The target is a glyoxalase from Actinomycetes, and the sequence shown may be one domain of it.

Target sequence: MTSFAAVSVVTHDMAAAIDFYSCLGLRLASGGPTDDHVEFDGEGVRLMLDTETLISQLDPTWRRPTGGHAIALAFQCSAPAEVDALFEALTTLGAKAKQQPWNAFWGQRYASVLDMDGNQVDLFCPL

Starting nanobody (VHH), numbered sequentially along the chain: DVQLQASGGGSVQAGGSLRLSCVASQNINSLYGIGWYRQVPGSQRERVALIIMSRLLYAGSVEGRFTISRDNAKNSIYLQMNNLKPEDSAVYYCRALSLGSYWGQGTQVTVSS

Computed backbone of the complex, before any changes:
């Protein structure tokens, strides 16, 4: 049986990426800010971080994507007010705000940021 | 909920110093952030100093004069305010970010010229 095991993010700044994903509550399972590969435990899915240096060595044709975001990572908060608090924490750490917290018409408190590498990360909690 | 107890306000002449303290009801390492805000009557609260994920951030107007610090054993943060100016007169609030935003009671700082 195959299973959905992990998501991998390519980062230009491992230390900054670790700070961002640790703030989201993921537990650092292996590696650190000076390593080329780091793993976080999530509930049932791992988040992996690889440096651009490592990925470019494995695939010399790799280029950082441009244009619109095709994928977003979504994190569920424990309460609607936590969406706002976590949004503030992440943007204070340097993440770009994409969508200020709001009560979305589909019944969630919702916000969006970009991680330190420009990837979309959404925060939400059912209302 | 995070409960915050701020203290250390008072009156001082310009050029003087004060040290504010804030005691949190839970381990401050489990918070997203904790720090100090201030408010002059008729204005919005403004961020003065913040500890967030082991980083220290200061408002430009206080950089070099104020120092935020923490004592994890006492679940406390401090704001050392040096070279105080009349413009620093405000009510100072301790604030924590966690499962929401939590505020302590204010402590008045008054700097006379």
């Amino acid at each position: 049986m195959t299973s959905f095991a992990a998501v991998s993010v390519v980062t230009h700044d491992m230390a900054a990426a670790i700070d961002f994903y640790s703030c989201l509550g993921l537990r650092l399972a292996s590696g650190g800010p000076t390593d080329d590969h780091v793993e976080f435990d999530g509930e049932g899915v791992r988040l992996m971080l690889d440096t651009e240096t490592l990925i470019s060595q494995l695939d010399p044709t790799w280029r950082r994507p441009t244009g619109g975001h095709a994928i977003a990572l979504a994190f569920q908060c424990s309460a609607p007010a936590e969406v706002d608090a976590l949004f503030e924490a992440l943007t204070t750490l340097g993440a770009k705000a994409k969508q200020q917290p709001w009560n979305a018409f589909w019944g969630q408190r919702y916000a969006s940021v970009l991680d330190m590498d420009g990837n979309q990360v959404d925060l939400f909690c059912p209302l | 909920d995070v409960q915050l107890q701020a203290s250390g306000g008072g009156s001082v002449q310009a050029g003087g110093s004060l040290r504010l303290s804030c005691v949190a009801s839970q381990n401050i390492n489990s918070l997203y952030g904790i720090g100090w805000y201030r408010q002059v009557p008729g204005s919005q609260r403004e961020r003065v100093a913040l500890i967030i994920m082991s980083r220290l951030l200061y408002a430009g107007s206080v950089e070099g004069r104020f120092t935020i610090s923490r004592d994890n054993a006492k679940n406390s943060i401090y704001l050392q305010m040096n070279n105080l100016k009349p413009e620093d007169s405000a009510v100072y609030y301790c604030r924590a970010l966690s499962l929401g935003s939590y505020w302590g009671q204010g402590t008045q700082v008054t700097v006379s010229s």

All structures and effects on binding described here are computed predictions, and none has been measured.

## Variant 1: L50T

The change L50T replaces a CDR2 leucine that only grazes target T92. The model suggests that L50T leaves affinity for the target about where it was, and the starting design is retained.

T50 makes the same marginal contact. Binder R47 and L57 now meet target T92, while binder Y32 loses target A89 and binder M53 loses target L93. Position 50 probably contributes too little for a smaller, more polar side chain to matter.

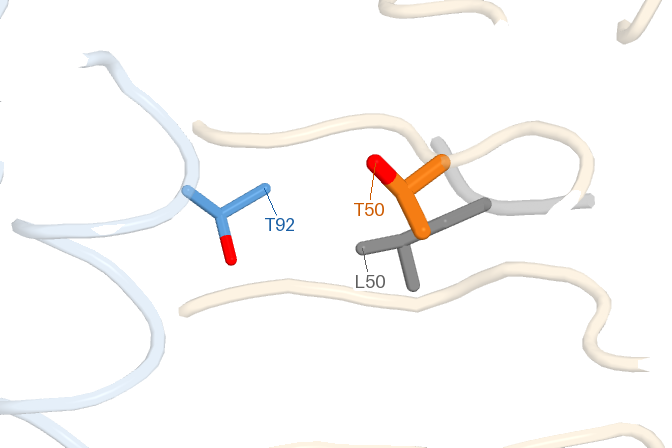
L50T beside target T92, with the old side chain in gray, the new one in orange and the target in blue. The close-ups each come from a single predicted structure, whose polar contacts are dashed; only those that persist from model to model count as bonds in the text.

## Variant 2: R55Y and L99V

This variant combines R55Y in CDR2 with L99V in CDR3. R55 forms a salt bridge with target D19, and L99 rests against target E82, with a hydrogen bond between their backbones. The predicted grip on the target loosens sharply, and neither change is kept.

The model cannot place the binder reliably. Tyrosine lacks the charge that pairs with aspartate, and valine has less reach than leucine. Either loss could be responsible.

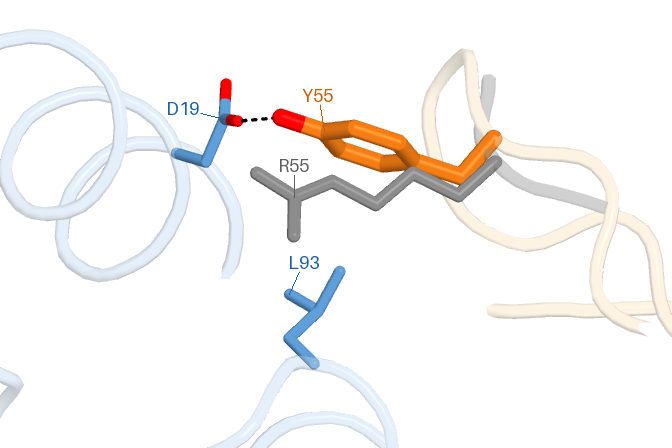
R55Y with target D19 and L93.

## Variant 3: R95Y and S98A

R95Y and S98A both fall in CDR3. R95 makes a salt bridge with target E88, while S98 lightly brushes target E82 and A85. The computed verdict on binding is favorable, and this variant becomes the best design so far.

Y95 only skims target E88, and A98 only skims target A85. Elsewhere, binder Y32 trades target A89 for A85, binder M53 trades target S22 for A89, and binder R55 adds packing against target D19. Binder L99 loses its backbone hydrogen bond. These contacts do not readily explain a gain that comes despite a lost salt bridge, and neither change can be credited alone.

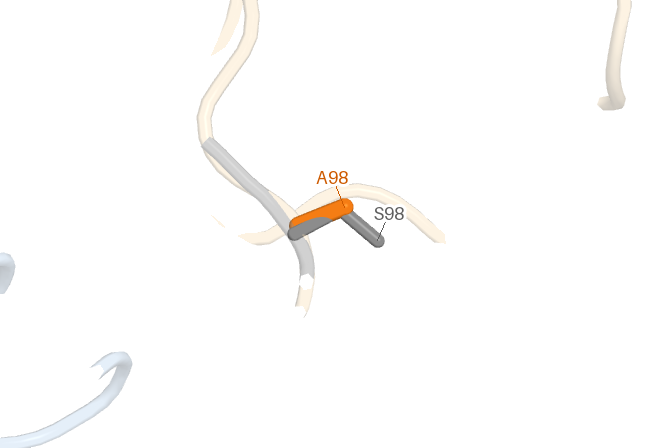
S98A, with the old binder overlaid on the new pose and no target residue near enough to draw.

## Variant 4: M53Q and L99A

M53Q alters a CDR2 methionine lying against target C23, A89 and L93, and L99A shortens the leucine that now contacts target A81 and E82. Compared with the best design so far, the variant is predicted to bind much worse, and it is discarded.

No dependable binding arrangement emerges. Glutamine brings a polar amide to a largely nonpolar patch, while alanine removes most of the side chain at 99. The pair may weaken separate parts of the interface at once.

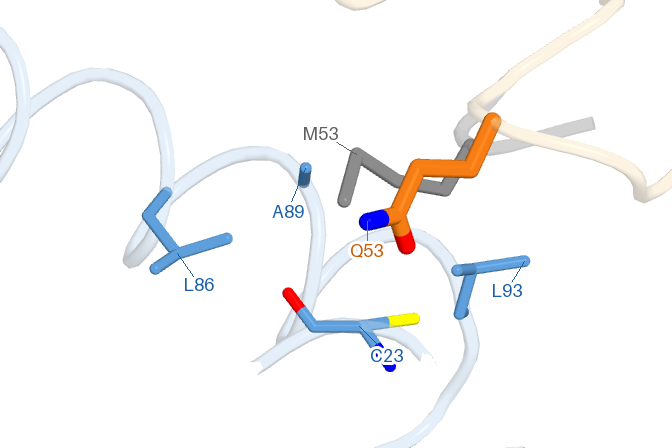
M53Q superposed on the earlier design's pose, with target C23, L86, A89 and L93.

## Variant 5: G33F and M53Q

Here M53Q is paired with G33F in CDR1. G33 has no stable contact with the target, whereas M53 touches target C23, A89 and L93. With these changes, the binder is expected to bind far less avidly, so both are dropped.

The modelled placement is again uncertain. Replacing glycine with phenylalanine adds bulk and restricts the backbone, which this version of the binder may not accommodate. M53Q is shared with variant 4, however, and could also contribute.

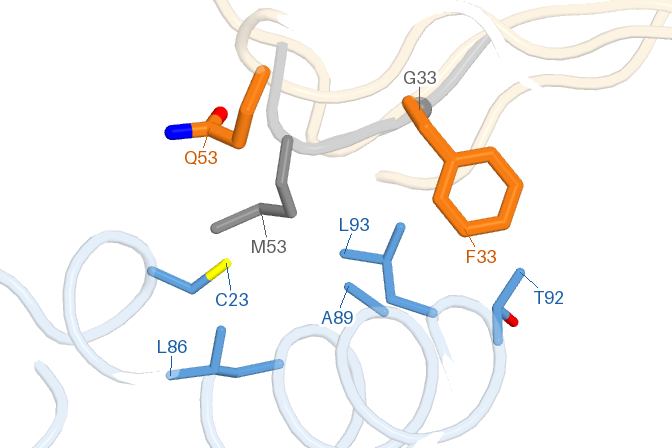
G33F and M53Q superposed on the earlier design's pose, with target C23, L86, A89, T92 and L93.

## Variant 6: M53Q

M53Q is now made alone, replacing the methionine that meets target C23, A89 and L93. The model suggests that affinity falls below that of the best design so far, and M53 stays.

Q53 keeps target C23 and L93 but exchanges A89 for S22, and binder S54 gains a hydrogen bond to target D19. In this setting, the new polar interaction apparently does not repay the lost nonpolar contact. The decline is milder than in variants 4 and 5, which suggests that L99A and G33F each add a penalty alongside Q53.

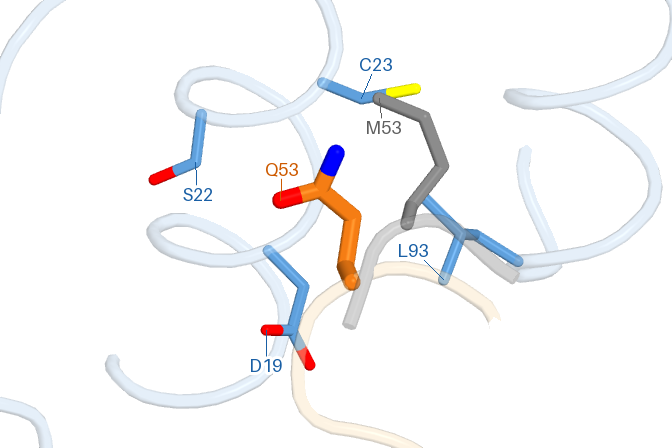
M53Q near target D19, S22, C23 and L93, with the old binder overlaid on the new pose.

## Variant 7: Y32V and L57F

Y32V replaces a CDR1 tyrosine that hydrogen-bonds to target E82 and lies against E82 and A85. L57F enlarges a CDR2 leucine in contact with target T92 and L93. The modelled grip becomes much looser, and the variant is set aside.

The binder has no trustworthy position on the target. Valine offers neither the ring nor the hydroxyl of tyrosine, and phenylalanine may crowd the space at 57. The two effects cannot be separated.

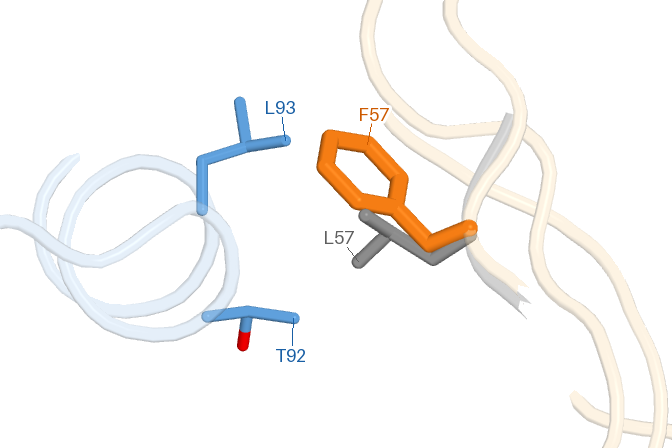
L57F superposed on the earlier design's pose, with target T92 and L93.

## Variant 8: N29D and L99A

N29D adds a negative charge at a CDR1 position with no persistent target contact, and L99A trims the leucine against target A81 and E82. The predicted verdict on binding is strongly unfavorable, and neither change is adopted.

The model finds no convincing complex. L99A also appears in variant 4, making lost packing at 99 a plausible cause, although an extra acid may be unwelcome near an acidic target surface.

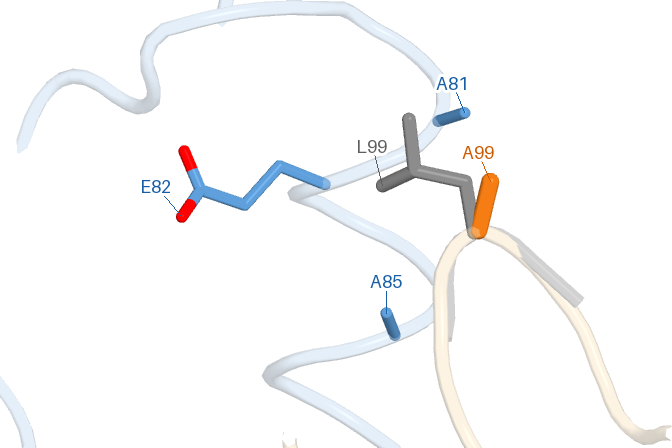
L99A superposed on the earlier design's pose, with target A81, E82 and A85.

## Variant 9: M53Q and Y95R

M53Q is combined with Y95R, which restores the original arginine. M53 contacts target C23, A89 and L93, and Y95 sits at the fringe of target E88. Against the best design so far, this variant is computed to bind worse, and it is not carried forward.

R95 recovers the salt bridge with target E88, while Q53 touches only target S22 and C23. Binder R47 gains a hydrogen bond to target T92, and binder L99 regains its backbone bond to target E82 but loses A81. Binder Y32 loses target A85. The added polar interactions seem insufficient to offset the reduced nonpolar packing.

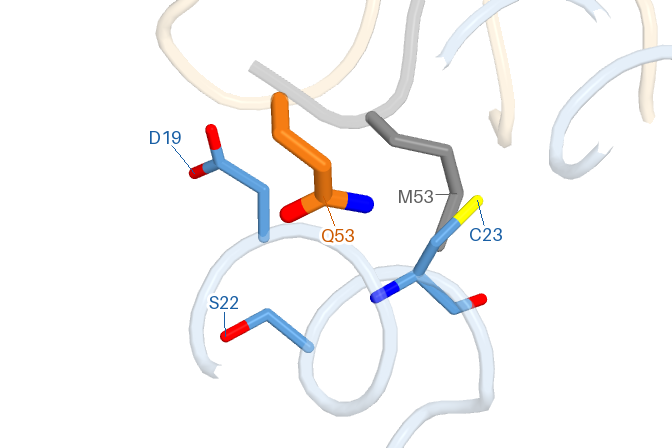
M53Q near target D19, S22 and C23, with the old binder overlaid on the new pose.

## Variant 10: L57D and L99M

L57D and L99M replace two leucines, the first against target T92 and L93 and the second against target A81 and E82. With this pair, the binder is predicted to bind less avidly, and both leucines are retained.

D57 loses target L93 and keeps only a glancing contact with T92. M99 preserves the contacts of leucine, and binder M53 adds target L86. The short, charged aspartate is the likelier cause because it suits a nonpolar neighbor poorly, but it is not tested alone.

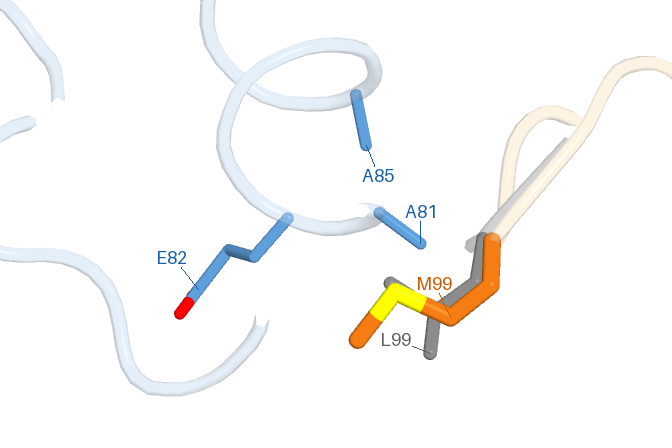
L99M with target A81, E82 and A85.

## Variant 11: G33F and L99A

G33F places a ring where glycine makes no steady contact, and L99A cuts back the side chain touching target A81 and E82. The model suggests that affinity drops steeply, and the variant is rejected.

No reliable docking results. Every variant containing L99A fares this way, whatever accompanies it, which points to a need for a longer side chain at 99. The role of G33F remains unclear.

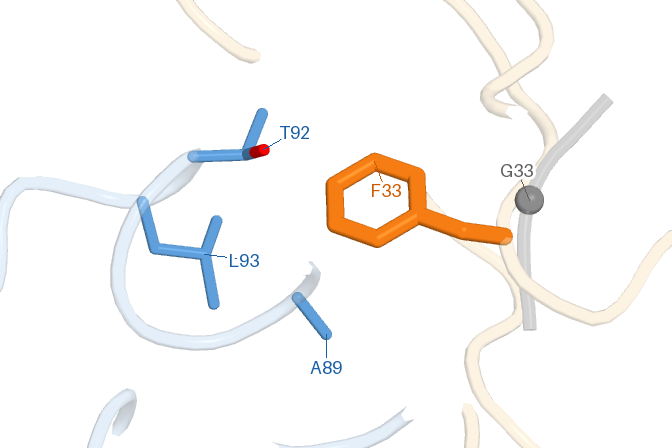
G33F with target A89, T92 and L93.

## Variant 12: G33F and Y95R

G33F is now paired with Y95R. G33 has no lasting contact with the target, and Y95 only brushes target E88. The predicted grip tightens, making this the best design so far, with F33, R95 and A98.

F33 lies against target E88, A89 and T92, and R95 restores the salt bridge with E88. Binder Y32 regains target A89, and binder M53 shifts from target A89 toward D19 and S22. Binder R55 stops packing against target D19 and L93.

The ring appears to cover helix surface that glycine leaves open. Both earlier F33 variants carry Y95, so two neighboring aromatic rings may compete for space where a flexible arginine fits. Each of those variants also carries another change, leaving this explanation tentative.

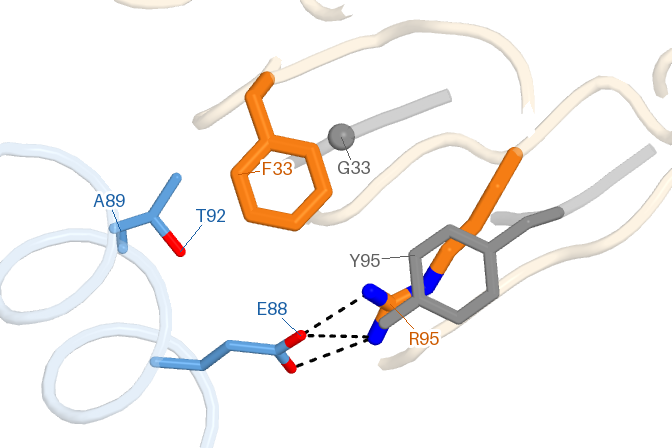
G33F and Y95R with target E88, A89 and T92.

## Variant 13: I52K and S54H

I52K and S54H both alter CDR2. I52 nestles against target A89, T92 and L93, while S54 hydrogen-bonds to target D19 through its backbone and side chain. The modelled verdict on binding is strongly unfavorable, and both changes are discarded.

The binder adopts a different pose. K52 contacts target D50 and L58 and forms a salt bridge with D50, while H54 has no stable partner. Lysine probably fits poorly on the nonpolar patch, and histidine may be too large to reproduce the bonds of serine. The new salt bridge does not appear to compensate.

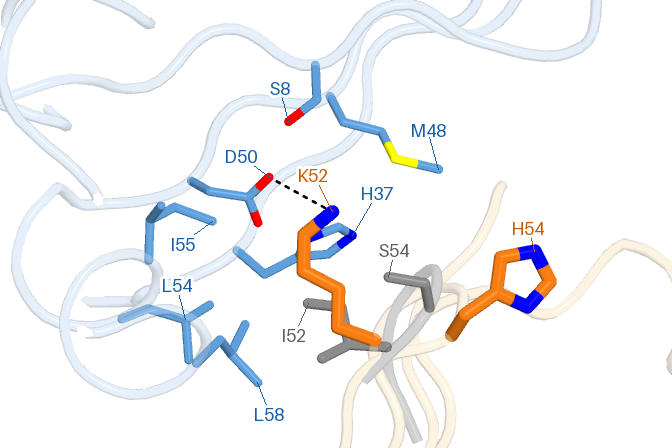
I52K and S54H with target residues including D50, L54, I55 and L58, the old binder overlaid on the new pose.

## Variant 14: Y32M and A98G

Y32M replaces the tyrosine that hydrogen-bonds to target E82 and spans E82, A85, L86 and A89. A98G removes a methyl group that just reaches target A85. Relative to the best design so far, the variant is predicted to bind much worse, and it is not kept.

The model cannot settle on a complex. Methionine, like valine in variant 7, lacks the ring and hydroxyl, consistent with an important role for Y32. Glycine may also make CDR3 more flexible, so the cause is not isolated.

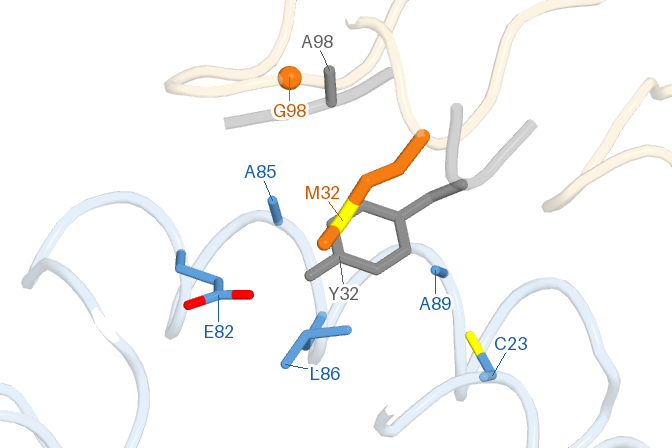
Y32M and A98G with target C23, E82, A85, L86 and A89.

## Variant 15: M53Q

M53Q is made alone in the design carrying F33 and R95, where M53 touches target D19, S22, C23 and L93. With this change, the binder is expected to bind more avidly, and the variant becomes the best design so far.

Q53 touches the same residues, so the contacts alone do not explain the gain. Unlike in variant 6, methionine has no contact with target A89 to lose, and an amide may suit the more polar surroundings of target D19 and S22.

This design differs from variant 5 only in having R95, and from variant 9 only in having F33. Both of those fare worse, suggesting that with Q53 present, the ring and the arginine are needed together.

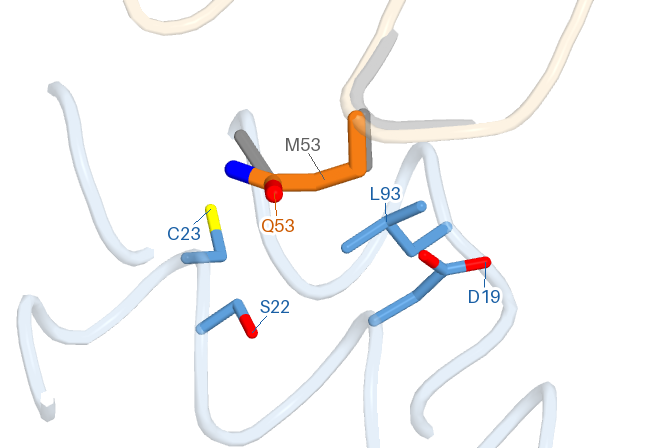
M53Q with target D19, S22, C23 and L93.

## Variant 16: F33V

F33V shrinks the side chain lying against target E88, A89 and T92. The model suggests that affinity ends up far lower, and F33 is retained.

The binder can no longer be positioned with confidence. Valine is hydrophobic but short and branched near the backbone, so it probably cannot cover the surface that the ring reaches.

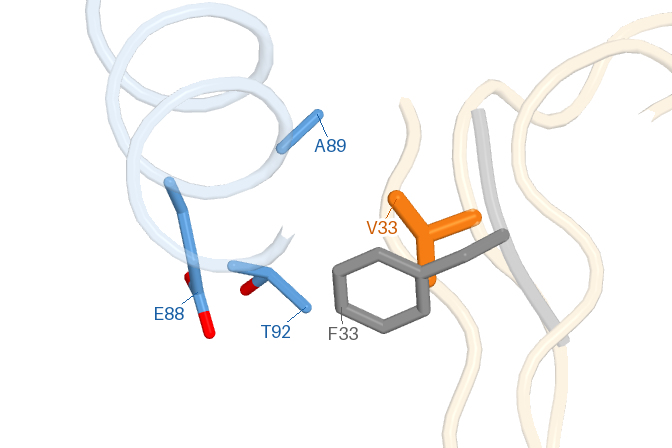
F33V with target E88, A89 and T92.

## The resulting design

Variant 15 is the best design overall. It carries G33F, M53Q and S98A relative to the start, has a confidently modelled interface and is predicted to bind far better.

Final sequence: DVQLQASGGGSVQAGGSLRLSCVASQNINSLYFIGWYRQVPGSQRERVALIIQSRLLYAGSVEGRFTISRDNAKNSIYLQMNNLKPEDSAVYYCRALALGSYWGQGTQVTVSS

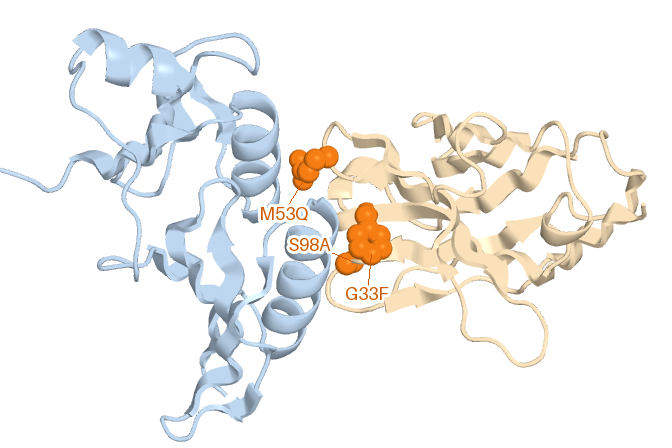
The whole final complex, with the target in pale blue, the binder in pale orange and side chains that differ from the start as orange spheres.

## What the predictions favor

The predictions favor broad nonpolar coverage of the helical target surface from E82 to L93, with polar partners for its acidic residues. Binder Y32 supplies a ring across target A85, L86 and A89 and a hydrogen bond to E82. Binder F33 covers target E88, A89 and T92, and is favored together with binder R95, which pairs with target E88.

Aliphatic side chains complete this surface, with binder I52 and L57 near target T92, binder L97 across target A85, E88 and A89, and binder L99 against target E82. Near target D19 and S22, the model favors a small hydrogen-bonding serine at binder position 54 and glutamine at 53, the latter only with F33 and R95 in place. Binder position 50 tolerates threonine, and the separate contribution of binder A98 is unresolved.

The clearest things to avoid are valine at binder position 33 and, alongside Q53, the combination of F33 with Y95. Losing the tyrosine at 32, shortening 99 or adding charge at 52 or 57 also accompanies weaker predicted binding, although each is seen only together with another change.